# Fitting a helical minibinder to a response regulator

A surface that mixes greasy side chains with acidic ones poses a chemical problem: a binder must cover the first without stripping water from the second and leaving their charges unpaired. The target here, a response regulator from Alphaproteobacteria, offers such a surface to a 70-residue minibinder.

Target sequence: MDLIGKRVLVVEDEAILAMSVEDMIHELGCVVVGPALSAADGEQLARTQALDAAVLDINMGESSSFAIATALHERAIPFGFATGYGRTGVPAEFASVPVLAKPYTGEALGEMLRRLFAVGRA

Starting binder: SLLEMYQGWYAYVQVHLKLAEARYRRLKAIGGGYDEEVHSLAILITTARNLLPSLARRRREQEEIRRAAQ

Predicted complex (target, then binder):
Amino acid sequence: MDLIGKRVLVVEDEAILAMSVEDMIHELGCVVVGPALSAADGEQLARTQALDAAVLDINMGESSSFAIATALHERAIPFGFATGYGRTGVPAEFASVPVLAKPYTGEALGEMLRRLFAVGRA
Amino acid sequence: SLLEMYQGWYAYVQVHLKLAEARYRRLKAIGGGYDEEVHSLAILITTARNLLPSLARRRREQEEIRRAAQ
């Protein structure tokens, strides 16, 4: 393990949802980068910050979320999507990317993050 | 300070939860045409309801830390 001190980018434009994710990440012992409340800020952080993983809200105008995903992929930074609609609308090139259905628990987030960190080492 | 941050977050979430609940009830009473917004409000309401107890606990923890430092 594990999660302690891992730097996690959060991209989520709804303030209460962003607070919730930040609270969950703090409870897991991780460090929040952001949270980014816009796609533009999220992309800049995804391109510039030291990151171990990211959690991306698909519902922020989906093409903008996928630009962030592309930036992270280019840097070999693992990430997952969060969505109110399951895998609906996830492009085929991101079919292997894990998805959290909103509202999700800290336990579910933690499970996803552990899988992301394991993949990043293989 | 972390205490002041959690106090502010709690107040914000509490106010916006009440607003979201009122809007949710209003849109449900109309009976259609707002399915996407109703869905988004349901997610927000559930998230806020789950978040408030966590923020209250964190606020209390910070109060205890401040008190112990006196």

All structures and binding outcomes below come from prediction, and none from experiment. Each mutation is made in the binder, and each mutant is compared with the best design so far.

## Where the binder's helices meet the target

What does L51F do in binder helix 2?

Result: The mutation is strongly disfavored by the calculation. L51 rests against target M19, S20 and D23, whereas the mutant has no reliable placement. A rigid ring may be too bulky here.

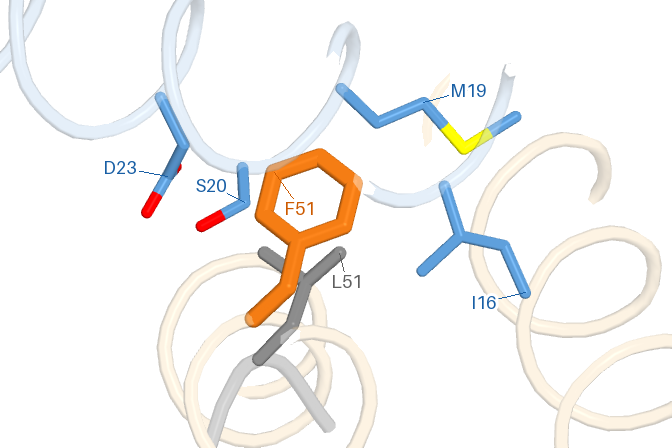
L51F overlaid on the earlier pose near target I16, M19, S20 and D23, with the old side chain gray, the new one orange and target residues blue. The close-ups each come from a single predicted structure, whose polar contacts are dashed; the description keeps to bonds found in a majority of the models.

How does R58T fare, farther along that helix?

Result: It is expected to hurt badly. R58 forms salt bridges with target D23 and E27 and hydrogen bonds to H26 and the D23 backbone. The mutant's pose is uncertain, probably because threonine lacks the reach and charge for these links.

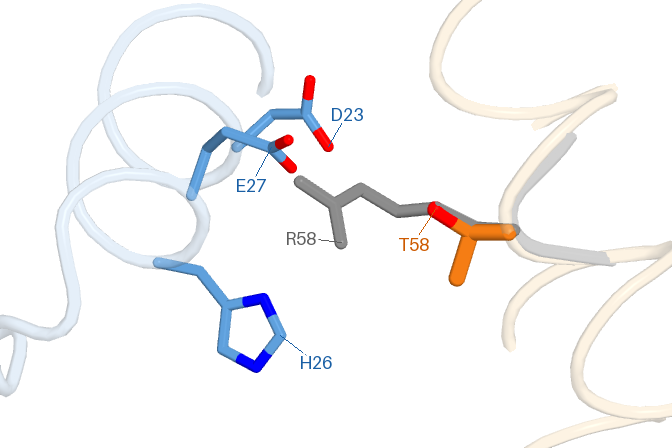
R58T overlaid on the earlier pose near target D23, H26 and E27.

What follows from V13T in helix 1?

Result: The predicted effect is large and negative. V13 only grazes target I16 and M19, yet swapping a methyl for a hydroxyl leaves no dependable pose. Such light contact does not explain so large a loss.

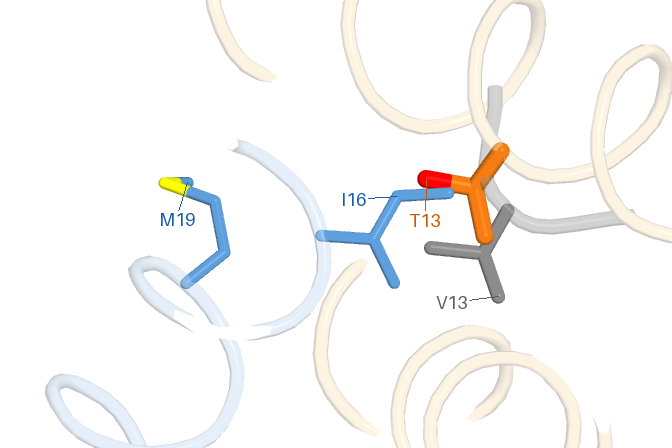
V13T near target I16 and M19.

What about R58M?

Result: This is computed to be very unfavorable, with no convincing complex. Methionine keeps much of arginine's length but cannot form salt bridges with target D23 and E27, which suggests that length alone is insufficient.

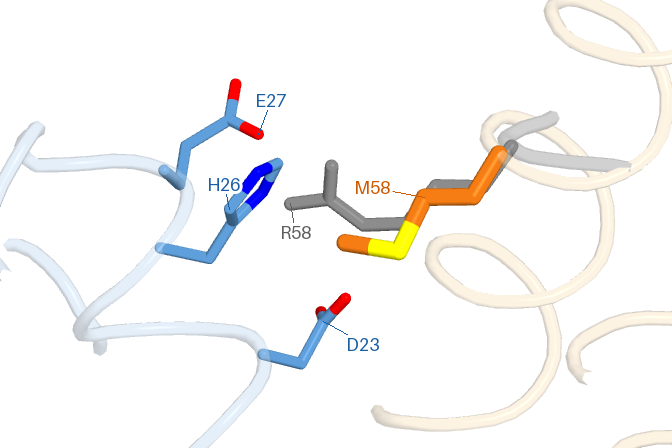
R58M overlaid on the earlier pose near target D23, H26 and E27.

How does the site respond to L51Y?

Result: The calculation heavily disfavors it. Tyrosine's hydroxyl could in principle bond to target S20 or D23, but leucine's packing gives way to an uncertain pose. Ring bulk is again a plausible cause.

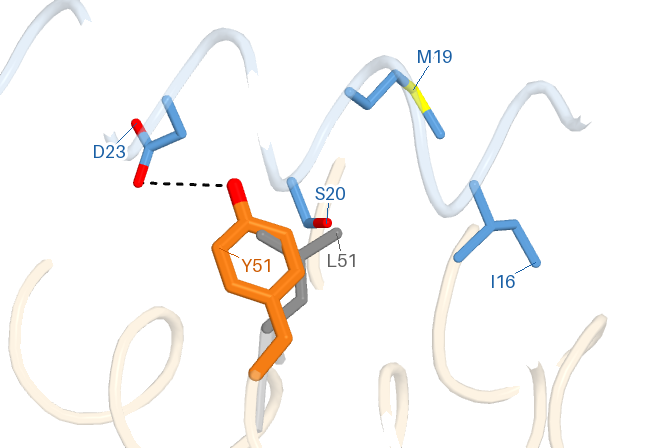
L51Y near target I16, M19, S20 and D23.

What happens with L44E in helix 2?

Result: The mutation is expected to hurt severely. L44 lies against target I16, and the mutant cannot be placed with confidence. A carboxylate probably suits neither that hydrocarbon neighbor nor the like charge of nearby target E14.

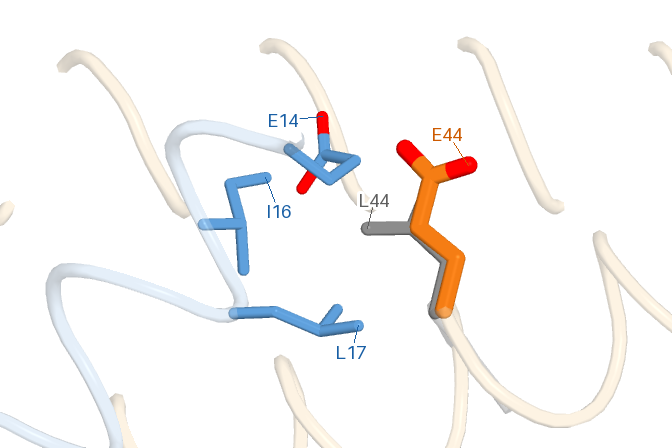
L44E overlaid on the earlier pose near target E14, I16 and L17.

## Around target S20 and D23

What does S54R change in helix 2?

Result: The predicted effect is positive. S54 offers one hydrogen bond to target D23. R54 forms a salt bridge with it, bonds to the side chain and backbone of S20, and touches M24. These links appear to outweigh the loss of binder L51's contact with D23 and binder R57's salt bridge to E27. The mutant becomes the best design so far, and R54 is carried forward.

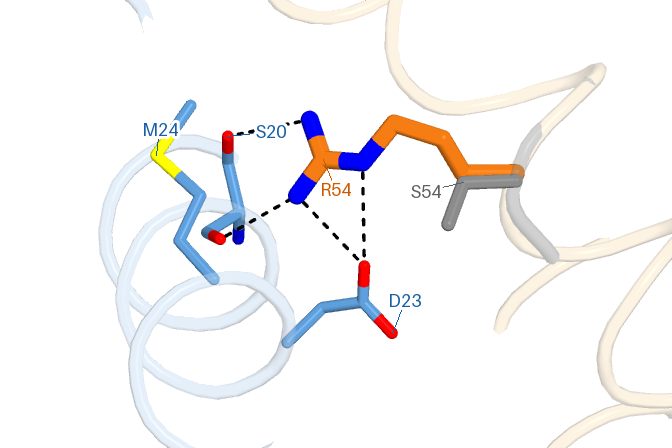
S54R near target S20, D23 and M24.

With R54 present, how does L51F fare?

Result: It is again computed to be highly unfavorable. Leucine now rests on target M19 and S20, and phenylalanine still yields no trustworthy pose. The neighboring arginine does not seem to make room for a ring.

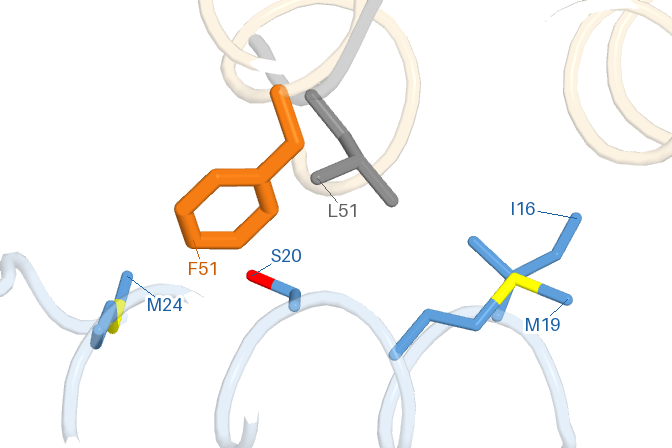
L51F overlaid on the earlier pose near target I16, M19, S20 and M24.

What is the effect of R58I?

Result: It is expected to hurt greatly. Isoleucine cannot replace the salt bridges to target D23 and E27, and the pose becomes doubtful. R54 apparently cannot satisfy this acidic patch alone.

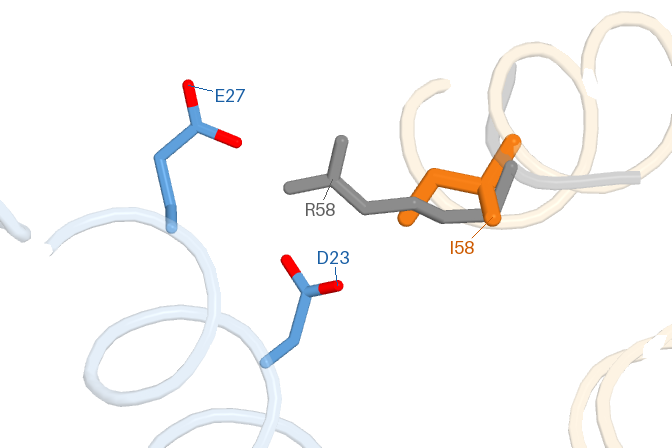
R58I overlaid on the earlier pose near target D23 and E27.

What does R54K do?

Result: The calculation strongly disfavors it. The binder shifts, and K54 makes no persistent contact where R54 engages target S20, D23 and M24. Both residues are positive, so arginine's advantage probably lies in its broad guanidinium group, which can donate hydrogen bonds to several partners.

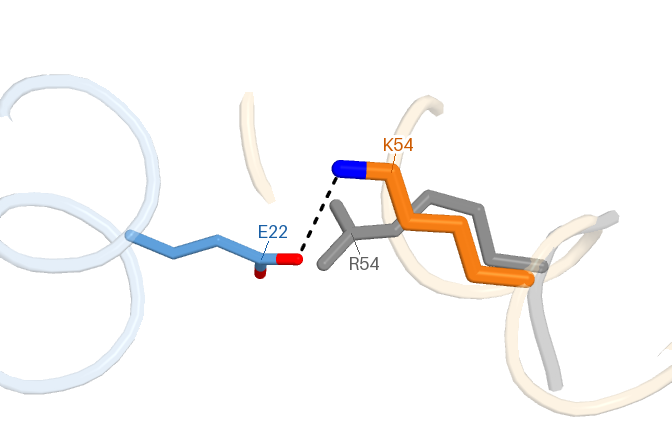
R54K near target E22, with the old binder overlaid on the new pose.

## The hydrophobic patch and its acidic border

How does V13L affect helix 1?

Result: The predicted effect is sharply negative. V13 now sits against target I16, and the leucine mutant has no secure placement. Since both side chains are hydrophobic, size or shape may be what matters.

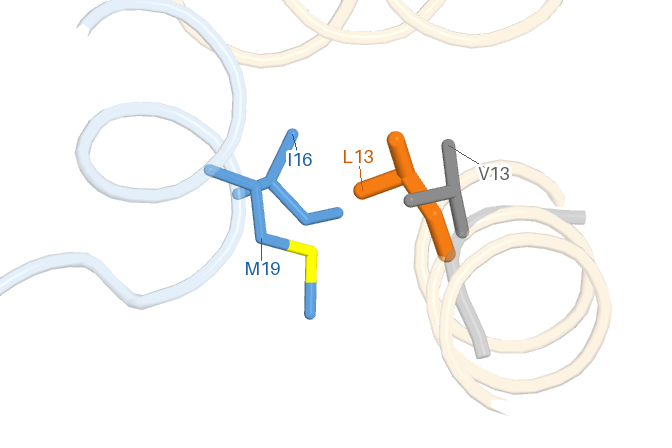
V13L overlaid on the earlier pose near target I16 and M19.

What comes of R54Y?

Result: This is computed to be very unfavorable, and no clear binding mode emerges. Tyrosine cannot form the salt bridge to target D23, and its single hydroxyl is probably a poor substitute for arginine's bonds to S20.

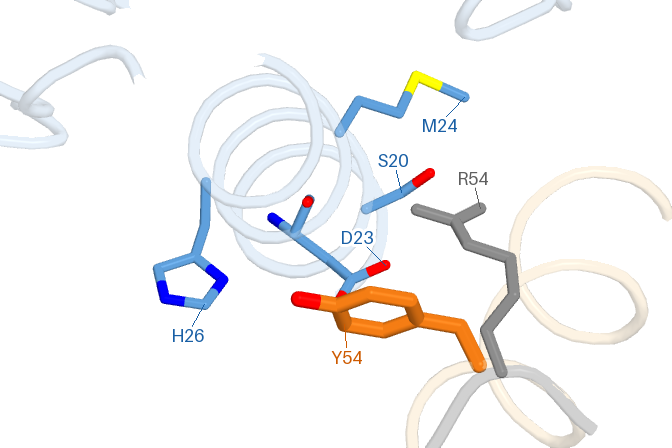
R54Y overlaid on the earlier pose near target S20, D23, M24 and H26.

And R58Q?

Result: It is expected to hurt badly, leaving the pose unresolved. Glutamine can donate hydrogen bonds but brings no charge to target D23 and E27. All four replacements tried here are neutral, pointing to a need for charge, although lysine is untested.

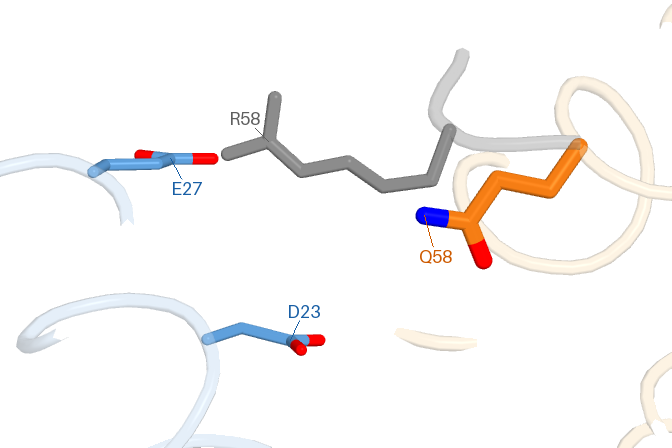
R58Q near target D23 and E27.

What does W9R do in helix 1?

Result: The mutation is favored by the calculation. W9 lies against target M19 and E22. R9 keeps the M19 contact and forms a salt bridge with E22, so its hydrocarbon stem and charged tip seem to suit this boundary. Elsewhere, binder R58 gains a hydrogen bond to target H26, while binder R54 loses touch with M24. This is now the best design so far, carrying both R9 and R54.

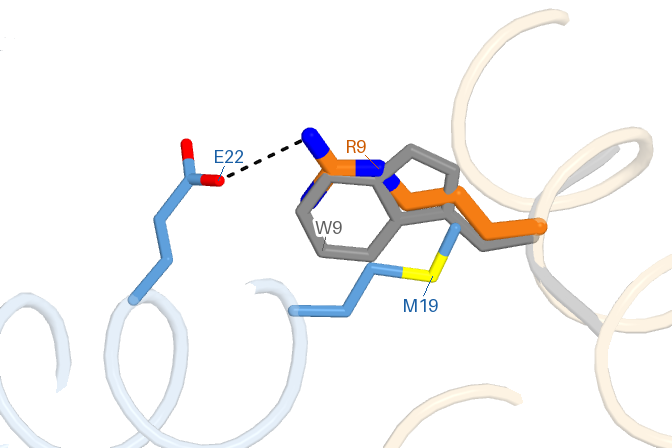
W9R near target M19 and E22.

## Around target I16 and M19

How does V13F fare?

Result: The predicted effect is strongly negative. F13 reaches target M19 as well as I16, and binder H16, I43 and L51 gain contacts with target I16, L17 and D23, respectively. However, binder R9 and L51 lose M19, and binder Y12 loses target I16. The ring may win its contacts by displacing better-fitting neighbors.

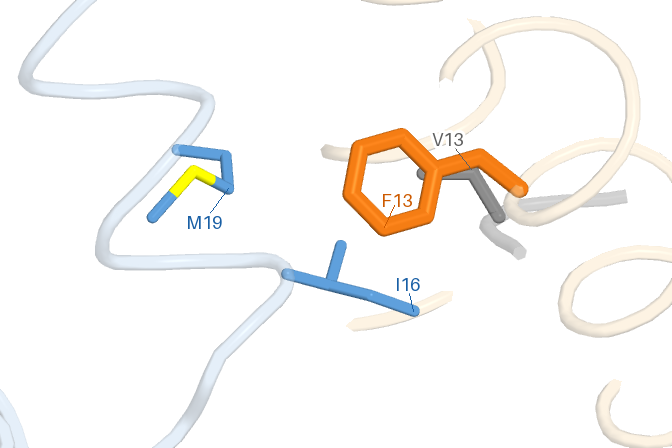
V13F near target I16 and M19.

What follows from L51R?

Result: It is computed to be highly unfavorable. R51 keeps leucine's contacts with target M19 and S20, adding a hydrogen bond to the M19 backbone and a salt bridge with D23. But binder R54 loses its own bridge to D23, suggesting that the arginines compete. Like the rings tried here, arginine may also be too large.

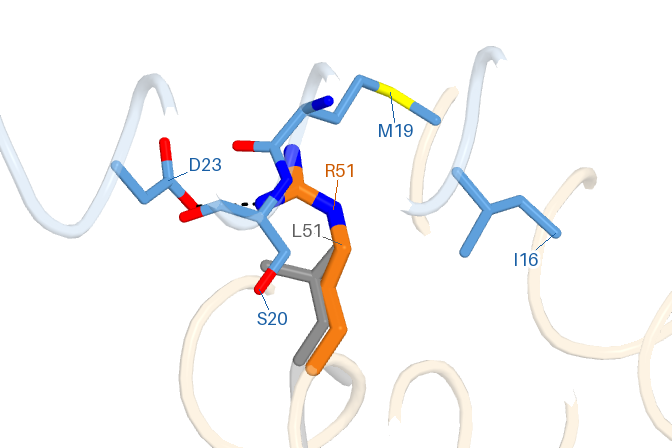
L51R near target I16, M19, S20 and D23.

What does H16F do in helix 1?

Result: It is expected to hurt, though less severely than the other rejected mutations. Binder H16 just brushes target I16, whereas F16 packs against it. Binder T47 also gains target I16, while binder L44 trades it for L17. The rearranged packing may fit less well, but the contacts do not settle why.

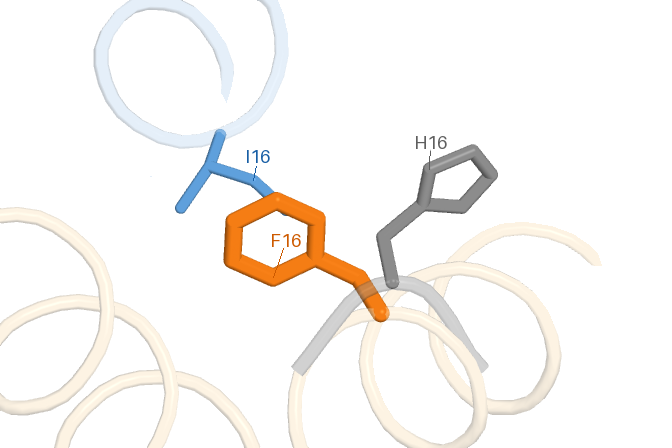
H16F near target I16.

## What the target asks of a binder

The best design overall carries S54R and W9R. Its modelled interface is confident, and it is predicted to be far more favorable than the start.

Final binder: SLLEMYQGRYAYVQVHLKLAEARYRRLKAIGGGYDEEVHSLAILITTARNLLPRLARRRREQEEIRRAAQ

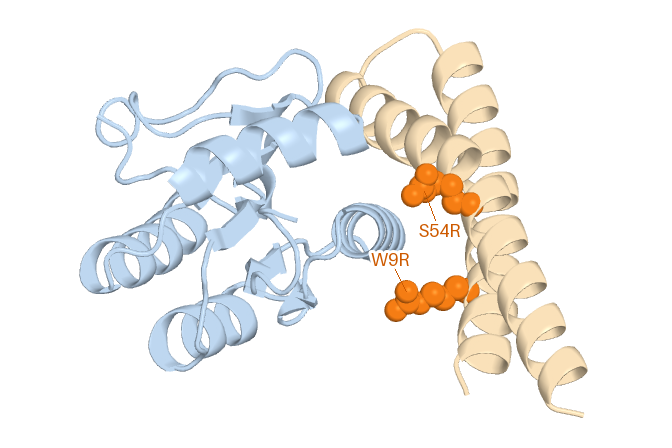
The whole final complex, with the target pale blue, the binder pale orange and side chains that differ from the start as orange spheres.

The predictions favor a closely fitted hydrophobic center. Binder Y12 covers target A15, I16 and M19, V13 meets I16, L44 meets E14 and I16, and L51 rests on M19 and S20. Valine at binder position 13, leucine at 44 and 51, and histidine at 16 are preferred to every alternative tried. Binder H39, I43, T46 and T47 contact target Y85, K102, P103 and L17, respectively, but like Y12 their preferences are untested.

Along the acidic border, the predictions favor arginines at three binder positions: R9 for target E22 and the adjoining M19, R54 for D23, and R58 for D23, E27 and H26.

They disfavor larger side chains at binder positions 13 and 51, threonine at 13, phenylalanine at 16, an acid at 44, lysine or tyrosine at 54, and neutral residues at 58. An added contact or charge appears most useful when it leaves the central packing and the pairing with target D23 in place.